Replacements in a minibinder against D-ribose pyranase

The target was D-ribose pyranase from Lachnospiraceae: MKKRGVINQQLSNALAGLGHGDYFLLCDAGFPIPKDVERVDMALTFGIPSMNQCLKAILDEIVVQKITIAEEMKGLNDEGYQFVKKAFKNQDFQEIPQTELVKLAQNAKFIVRSGELRCYSNILLEAASGVDTFKKDFIIDPEQI

The starting design was a 79-residue minibinder: GKLSREEVQEKEIAFFRIAQNYPISPEARYLARQAFAQRLRGASEEVIEELIDEAREVSGDEDSARRAEELAREMRRLQ

Computed backbone of the complex, before any changes:
């Protein structure tokens, strides 16, 4: 058994395939996942797992250099916005209309579906290399978020 | 007043239960959900109608567009 982080087999496999500059989406329960993109479905039931629960487990295992969120998150999901700002202090940070975020999802390496119910919770994550000493600022400690 | 976290969650679950069997596309359903969320937070009627218009536009035919609008109007009663 893995000691920590992601223990789900499908999600572990997807994360292991990430290279430098690959990106994936962590999405809410209702997100319209494109048919031709790999779906990693974590949703157990309404609200479970939450976006935050998925993110904490994922960030224990990968290095992230950039995130993209819906610009509507500020104002329409302030709790999610505050969490994201706390978690991603050193990363490149982009805010775009959610309609544009949905379009970018078509080219994601895979899409992870949470049970999250709050609208405007989606996070696009771009992986960085974990072996480059210049990338240490992109390592996020899940215990601190 | 301001809705509690639990009250917001109850309304979100009610939306998913009504919507899951509604015969519309995932894209239209997602826009109807956004219209619901915006209404919960007191957005103007213009913003809500704009989201409904987008849900109709992505539906592909008039019967699907009508159903997308019906779902969005149904969600007003849950508020």
């Amino acid at each position: 058994m893995k000691k920590r982080g992601v223990i789900n087999q499908q999600l572990s496999n997807a994360l292991a395939g990430l290279g430098h500059g690959d990106y994936f989406l962590l999405c809410d329960a209702g997100f319209p996942i494109p048919k031709d993109v790999e779906r990693v479905d974590m949703a157990l039931t309404f609200g479970i797992p939450s976006m935050n629960q998925c993110l904490k487990a994922i960030l224990d295992e990968i290095v992230v250099q950039k995130i993209t969120i819906a610009e509507e998150m500020k104002g329409l999901n302030d709790e999610g916005y505050q969490f994201v700002k706390k978690a991603f202090k050193n990363q490149d940070f982009q805010e775009i209309p959610q309609t544009e975020l949905v379009k970018l999802a078509q080219n994601a390496k895979f899409i992870v579906r949470s049970g999250e119910l709050r609208c405007y919770s989606n996070i696009l994550l771009e992986a960085a290399s974990g072996v480059d000493t210049f990338k240490k600022d992109f390592i996020i400690d899940p215990e601190q978020i | 007043g301001k809705l509690s976290r639990e009250e917001v969650q109850e309304k979100e679950i009610a939306f998913f239960r009504i919507a899951q069997n509604y015969p519309i596309s995932p894209e239209a359903r997602y826009l109807a959900r956004q219209a619901f969320a915006q209404r919960l937070r007191g957005a103007s009627e213009e913003v809500i109608e704009e989201l409904i218009d987008e849900a109709r536009e992505v539906s592909g035919d008039e019967d699907s567009a009508r159903r997308a609008e019906e779902l969005a109007r149904e969600m007003r009663r849950l508020q």

The site consisted mostly of target loops, met by two binder helices. In helix 1, Glu12, Ile13 and Phe16 covered a hydrophobic patch around target Phe46 and Leu117, and Arg5 paired with target Glu79. In helix 2, Tyr30 and Arg33 converged on target Asp28, while other side chains reached target Pro32, Leu76 and Tyr120. All structures and outcomes here were computed, and none was measured in an experiment. Each round altered the template, meaning the best binder so far. Residues belong to the binder unless marked as the target's.

Round 1 changed Glu12 to Tyr and Gln38 to Ile, and predicted binding was reduced. Glu12 had rested against target Leu117, and Gln38 against target Leu76. More hydrophobic side chains might seem suited to those leucines, but the variant could not be placed reliably on the target, which left the cause unclear.

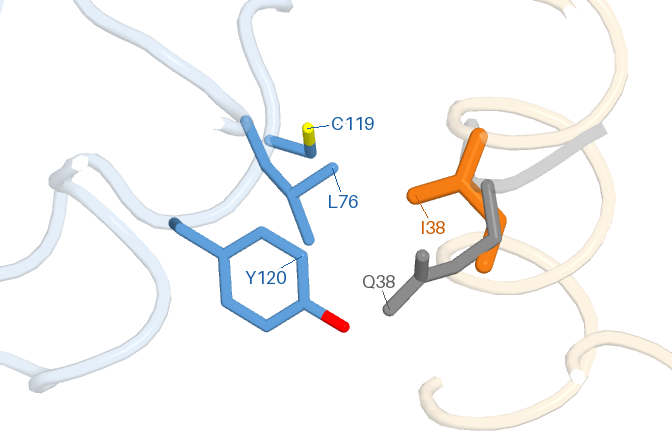
Gln38 to Ile near target Leu76, Cys119 and Tyr120, with the old side chain gray, the new one orange and target residues blue. Here and below, any dashes link polar atoms that lie close in one sampled model; the discussion ignores those that don't recur across predictions.

Round 2, Tyr30 to Ala with Gln34 to Leu, scored far below the template. Tyr30 had hydrogen-bonded to target Asp28 and Asn122 and lain along target Gly30, Phe31 and Pro32. Gln34 had hydrogen-bonded to target Gln98. No dependable binding geometry emerged, plausibly because the ring was gone and neither new side chain could form those bonds.

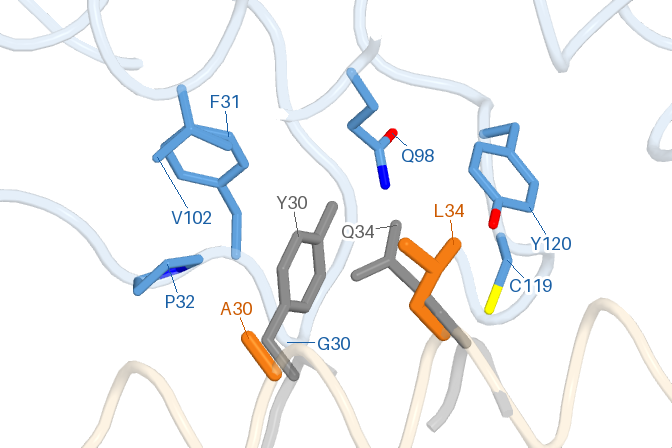
Tyr30 to Ala and Gln34 to Leu, overlaid on the earlier pose near target Phe31, Pro32, Gln98 and Tyr120.

In round 3, Arg17 to Trp was predicted to weaken binding greatly. Arg17 had only grazed target Phe46. An indole can stack against a phenylalanine, but the modelled complex was too uncertain to show any such contact. The bulky ring may have fitted poorly at this edge of the interface.

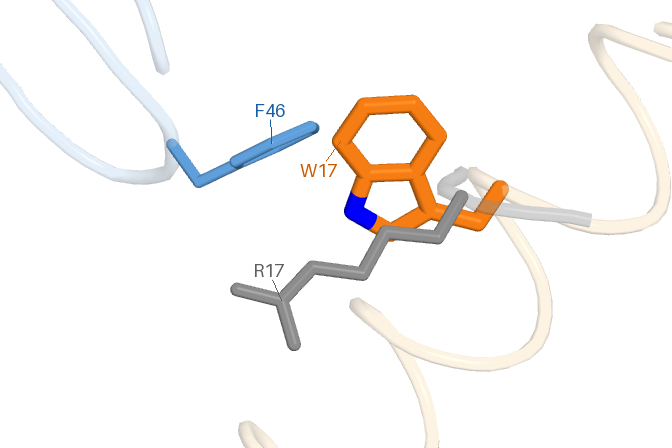
Arg17 to Trp beside target Phe46.

Round 4 combined Glu12 to Asp with Glu27 to Trp and underperformed badly in silico. The glutamates had touched target Leu117 and Pro32, respectively. One replacement shortened an acid and the other swapped charge for bulk, but without a trustworthy structure neither could be singled out.

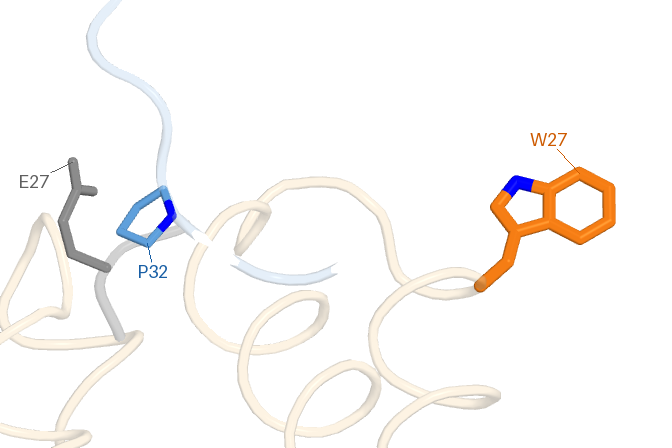
Glu27 to Trp, overlaid on the earlier pose beside target Pro32.

Round 5 changed Gln9 to Asp and Glu12 to Gln, and predicted binding was greatly improved. Gln9 had only brushed target Phe46 and Leu117, whereas Asp9 settled against that leucine and formed a salt bridge with target Arg118. Gln12 kept the contact with target Leu117. In effect, a negative charge moved one helical turn, which may have given it a better partner while leaving a neutral amide beside the leucine. Neither replacement was tested alone, and both entered the template.

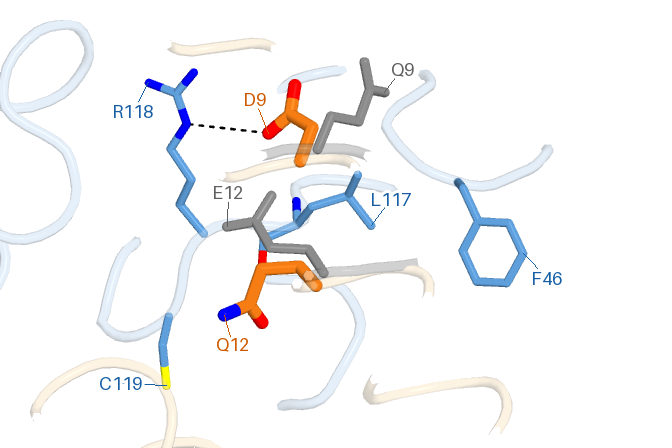
Gln9 to Asp and Glu12 to Gln near target Phe46, Leu117, Arg118 and Cys119.

Round 6 paired Gln34 to Tyr with Gln38 to Glu and scored far below the new template. In that template, both glutamines hydrogen-bonded to target Tyr120. Tyr34 reached its backbone and packed against target Gln98 and Cys119, while Glu38 kept only the contact with target Leu76. Elsewhere, Gln12 left target Leu117 and Pro26 left target Pro32, suggesting that local gains came at the expense of the overall fit.

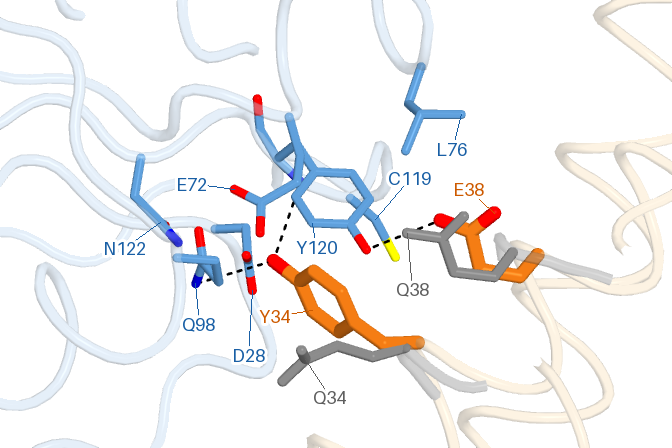
Gln34 to Tyr and Gln38 to Glu near target Leu76, Gln98, Cys119 and Tyr120.

In round 7, Arg5 to Glu with Glu27 to Phe was expected to reduce affinity sharply. Arg5 had formed a salt bridge with target Glu79, despite lying close to the positive target Arg118, and Glu27 had touched target Pro32. The variant had no reliable placement. Repulsion between Glu5 and target Glu79 was one possible cause, though the new phenyl ring could also have contributed.

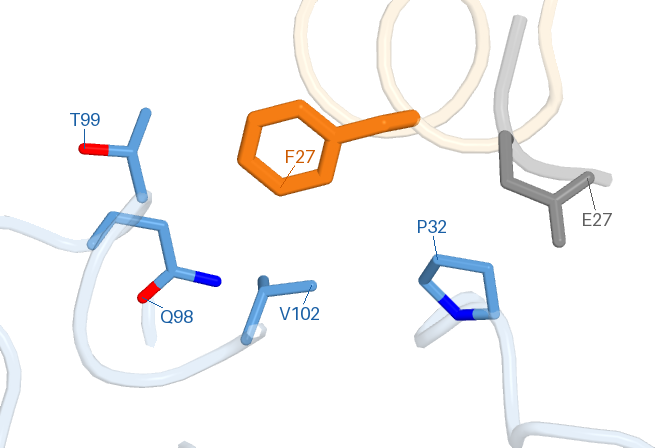
Glu27 to Phe near target Pro32, Gln98, Thr99 and Val102.

Round 8, Arg41 to His, outperformed the template in silico. Both side chains leaned on target Leu76 from helix 2, so the contacts did not explain the gain. A compact, mostly neutral ring may suit that leucine better than a long, charged chain. His41 was carried forward alongside Asp9 and Gln12.

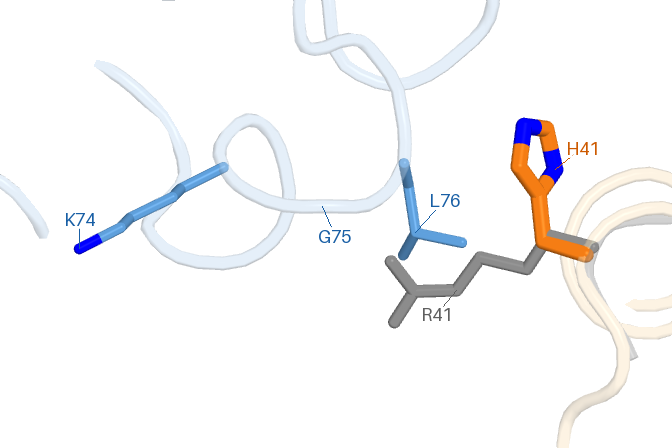
Arg41 to His near target Lys74, Gly75 and Leu76.

Round 9 changed Arg5 to Lys and Ile13 to Tyr, and the pair scored below the template. Arg5 now only skimmed target Glu79, whereas Lys5 made a salt bridge to it. Tyr13 touched target Phe46 and Leu117, as Ile13 had. Asp9 regained its bridge to target Arg118, absent from the current template, and Gln12 bonded to the backbone of target Cys119. Both, however, lost their packing against target Leu117, which may have outweighed the polar gains.

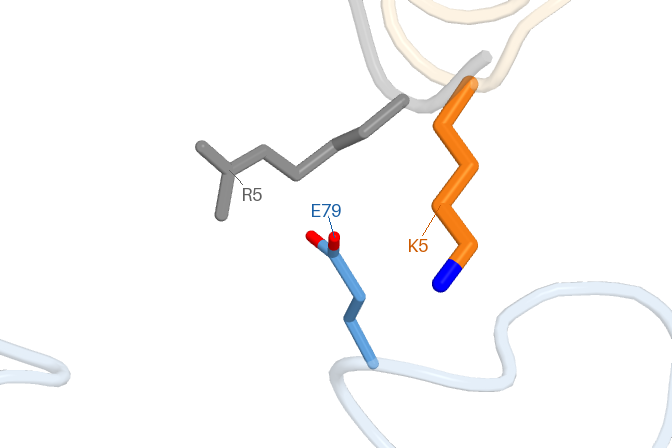
Arg5 to Lys beside target Glu79, with the old binder overlaid on the new pose.

With Ile13 to Val and Phe16 to Arg in round 10, predicted binding was much reduced. The shorter Val13 scarcely reached target Phe46 and Leu117. Arg16 kept target Phe46 but lost the ring's contacts with target Gly30 and Leu117, and Asp9 and Gln12 also came off that leucine. Uncovering the hydrophobic patch while bringing a charge to it was the likely cost.

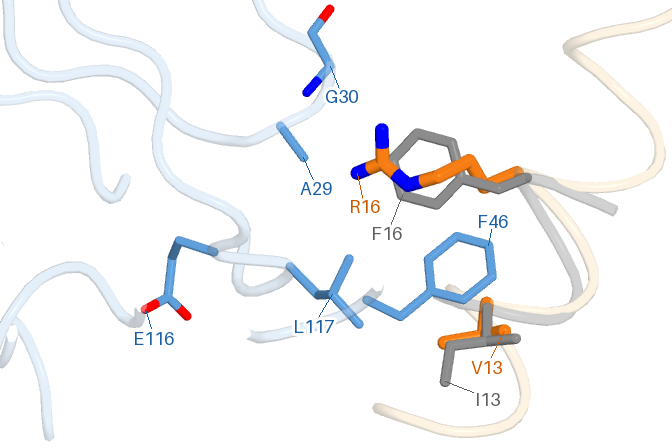
Ile13 to Val and Phe16 to Arg near target Gly30, Phe46 and Leu117.

Round 11, Phe16 to Tyr with Arg33 to Ile, was predicted to weaken binding. Tyr16 preserved the aromatic contacts and added target Ala29. Ile33 gave up the arginine's salt bridge to target Asp28 and its hydrogen bond to the backbone of target Leu117, probably the greater change. Helix 1 contacts also shifted, with Arg17 and Gln20 meeting target Phe46 as Ile13 left it.

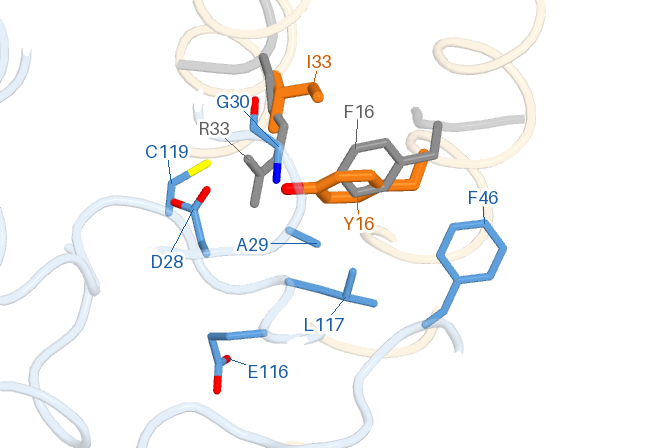
Phe16 to Tyr and Arg33 to Ile near target Asp28, Ala29, Phe46 and Leu117.

In round 12, Arg5 to Tyr scored far below the template. The ring lay against target Glu79, which the arginine had hardly reached, but Gln12 lost target Leu117 and Pro26 lost target Pro32. Losses on both helices suggested that accommodating the ring had disturbed the way the binder sat.

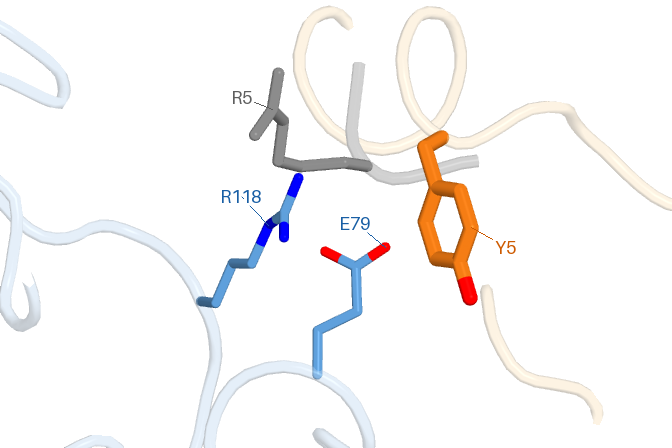
Arg5 to Tyr near target Glu79 and Arg118.

Round 13 made Ile13 to Ala and Arg33 to Asn, which together were expected to reduce affinity substantially. Ala13 lost target Phe46 and only grazed target Leu117. Asn33 reached neither target Asp28 nor the backbone of target Leu117. Asp9 paired with target Arg118 again, but that apparently could not make up for shortening a central side chain on each helix.

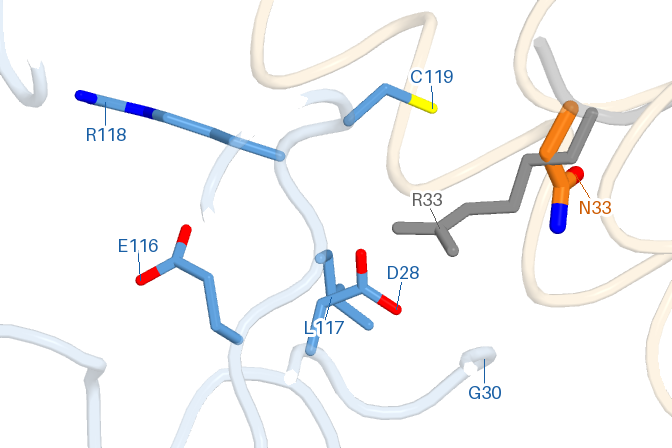
Arg33 to Asn near target Asp28, Leu117 and Cys119.

Round 14 changed Gln12 to Leu and Tyr30 to Gly, and the variant underperformed severely in silico. No credible complex was obtained. Leucine could in principle have kept the contact with target Leu117, but glycine removed the ring and its hydrogen bonds to target Asp28, Gln98 and Asn122. Glycine also tends to destabilize helices, making position 30 the likelier cause.

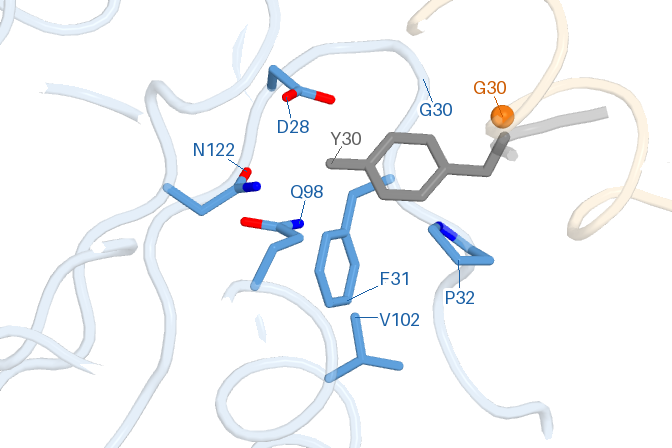
Tyr30 to Gly near target Asp28, Phe31, Pro32, Gln98 and Asn122.

Round 15, Tyr30 to Phe with Ala37 to Gly, was predicted to weaken binding markedly. Lacking the hydroxyl, Phe30 made none of the tyrosine's hydrogen bonds and lay against target Ala29, Gly30, Phe46 and Leu117, implying a shifted pose. Gly37 lost the alanine's contact with target Cys119. The hydroxyl may help position the binder, although its effect could not be separated from the glycine's.

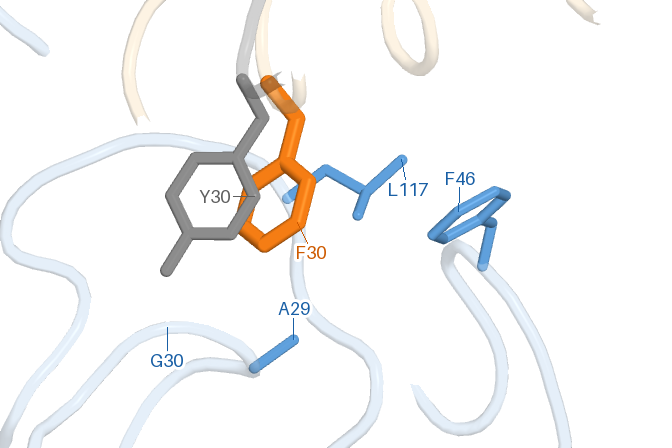
Tyr30 to Phe near target Ala29, Gly30, Phe46 and Leu117, with the old binder overlaid on the new pose.

In round 16, Gln38 to Val alone scored far below the template. Valine packed against target Leu76 and Tyr120 but could not reproduce the amide's hydrogen bond to that tyrosine. The lost bond probably mattered, and the branched valine may also have suited helix 2 less well.

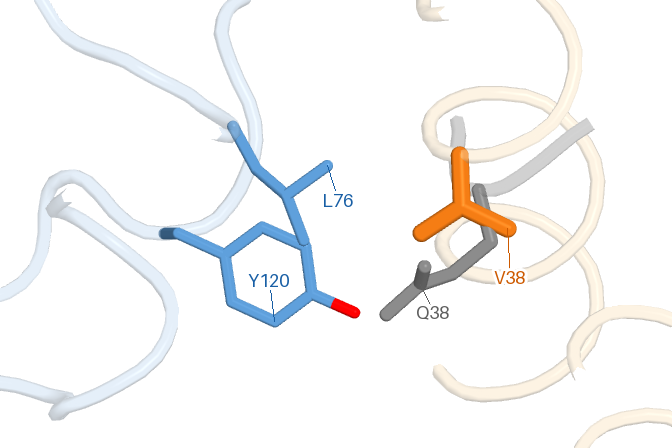
Gln38 to Val near target Leu76 and Tyr120.

Round 17 combined Arg33 to Gln with Gln38 to Glu, and predicted binding was strongly reduced. Gln33 still touched target Cys119 but lost the bonds to target Asp28 and Leu117. Glu38 retained the glutamine's contacts, and the hydrogen bond to target Gln98 passed from Tyr30 to Gln34. The missing salt bridge was a likely cause, perhaps compounded by the added negative charge.

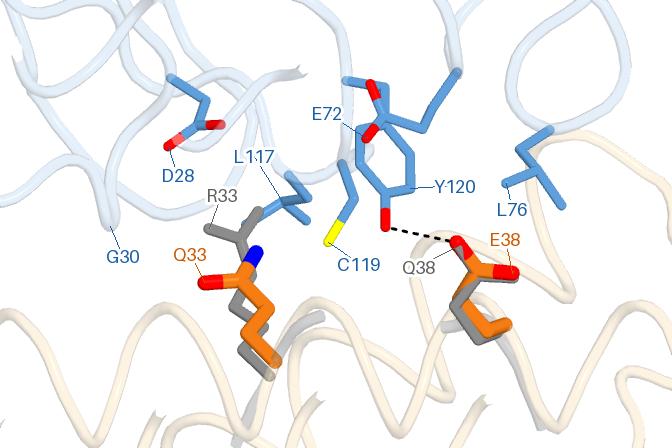
Arg33 to Gln and Gln38 to Glu near target Asp28, Glu72, Leu76, Cys119 and Tyr120.

Round 18, Gln12 to Ile with Pro26 to Ile, underperformed by a wide margin in silico. Ile12 still met target Leu117 and Ile26 still met target Pro32, so the contacts offered no explanation. Proline may have helped shape the start of helix 2.

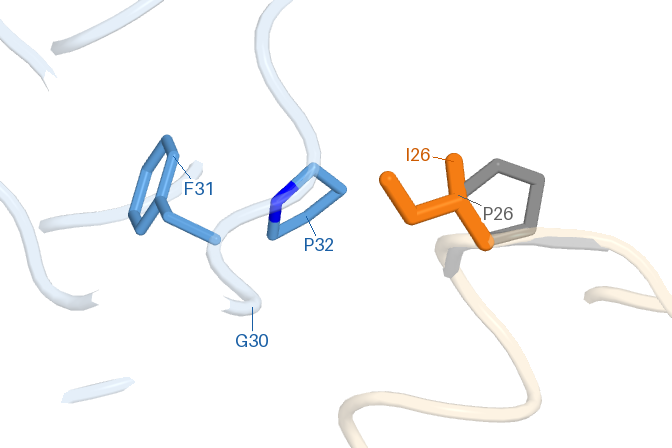
Pro26 to Ile near target Gly30, Phe31 and Pro32.

In round 19, Asp9 to Arg with Gln12 to Asp was expected to reduce affinity considerably. Both old residues had packed against target Leu117. Arg9 found no lasting partner, and Asp12 only brushed target Leu117 and Arg118. A positive charge near that arginine and a short acid beside the leucine may both have been unfavorable.

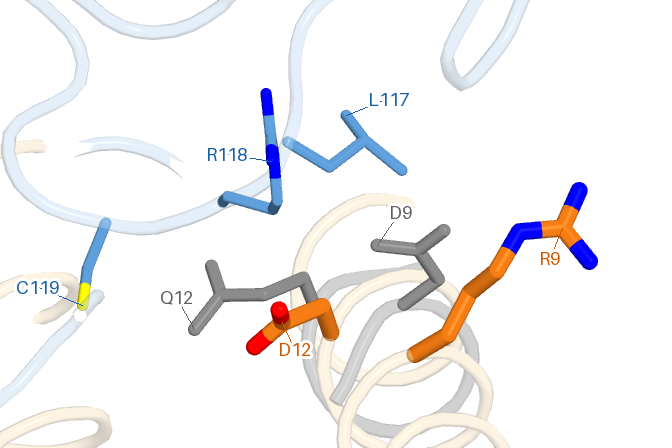
Asp9 to Arg and Gln12 to Asp near target Leu117, Arg118 and Cys119.

The best design overall was the template from round 8, carrying Gln9 to Asp, Glu12 to Gln and Arg41 to His. It scored far above the starting design, and its interface was modelled with confidence.

Its sequence was: GKLSREEVDEKQIAFFRIAQNYPISPEARYLARQAFAQRLHGASEEVIEELIDEAREVSGDEDSARRAEELAREMRRLQ

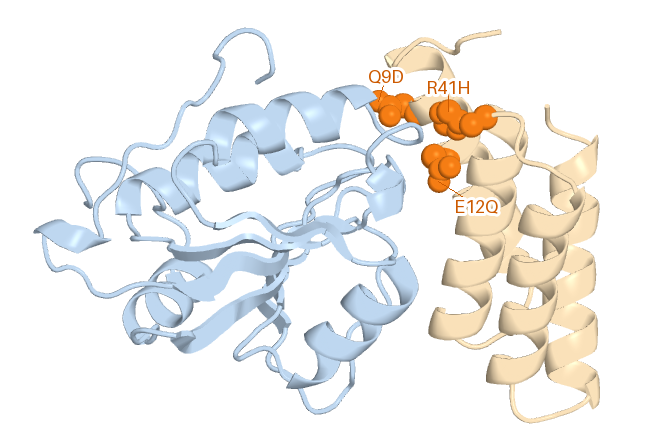
The whole final complex, with the target pale blue, the binder pale orange and the side chains changed from the start as orange spheres.

On helix 1, the predictions favored keeping target Phe46 and Leu117 covered, with a full-sized aliphatic side chain at Ile13 and an aromatic ring at Phe16. Beside these, they favored the combination of a short acid, Asp9, and a neutral amide, Gln12, both against target Leu117. On helix 2, they favored Tyr30 and Arg33 bonded to target Asp28, Gln34 and Gln38 against target Tyr120, and histidine over arginine at position 41, beside target Leu76. Much of this evidence came from paired replacements, so the preferences at positions 38 and 41 were the most directly supported.

The predictions disfavored variants that shortened positions 13, 30 or 33, put a positive charge at 9 or 16, or traded the amide at 38 for a branched hydrophobic group. Variants with new aromatic rings at positions 5, 17, 27 or 34 also fared poorly. An added contact or salt bridge did not improve predicted binding when existing packing against target Leu117 was lost along with it.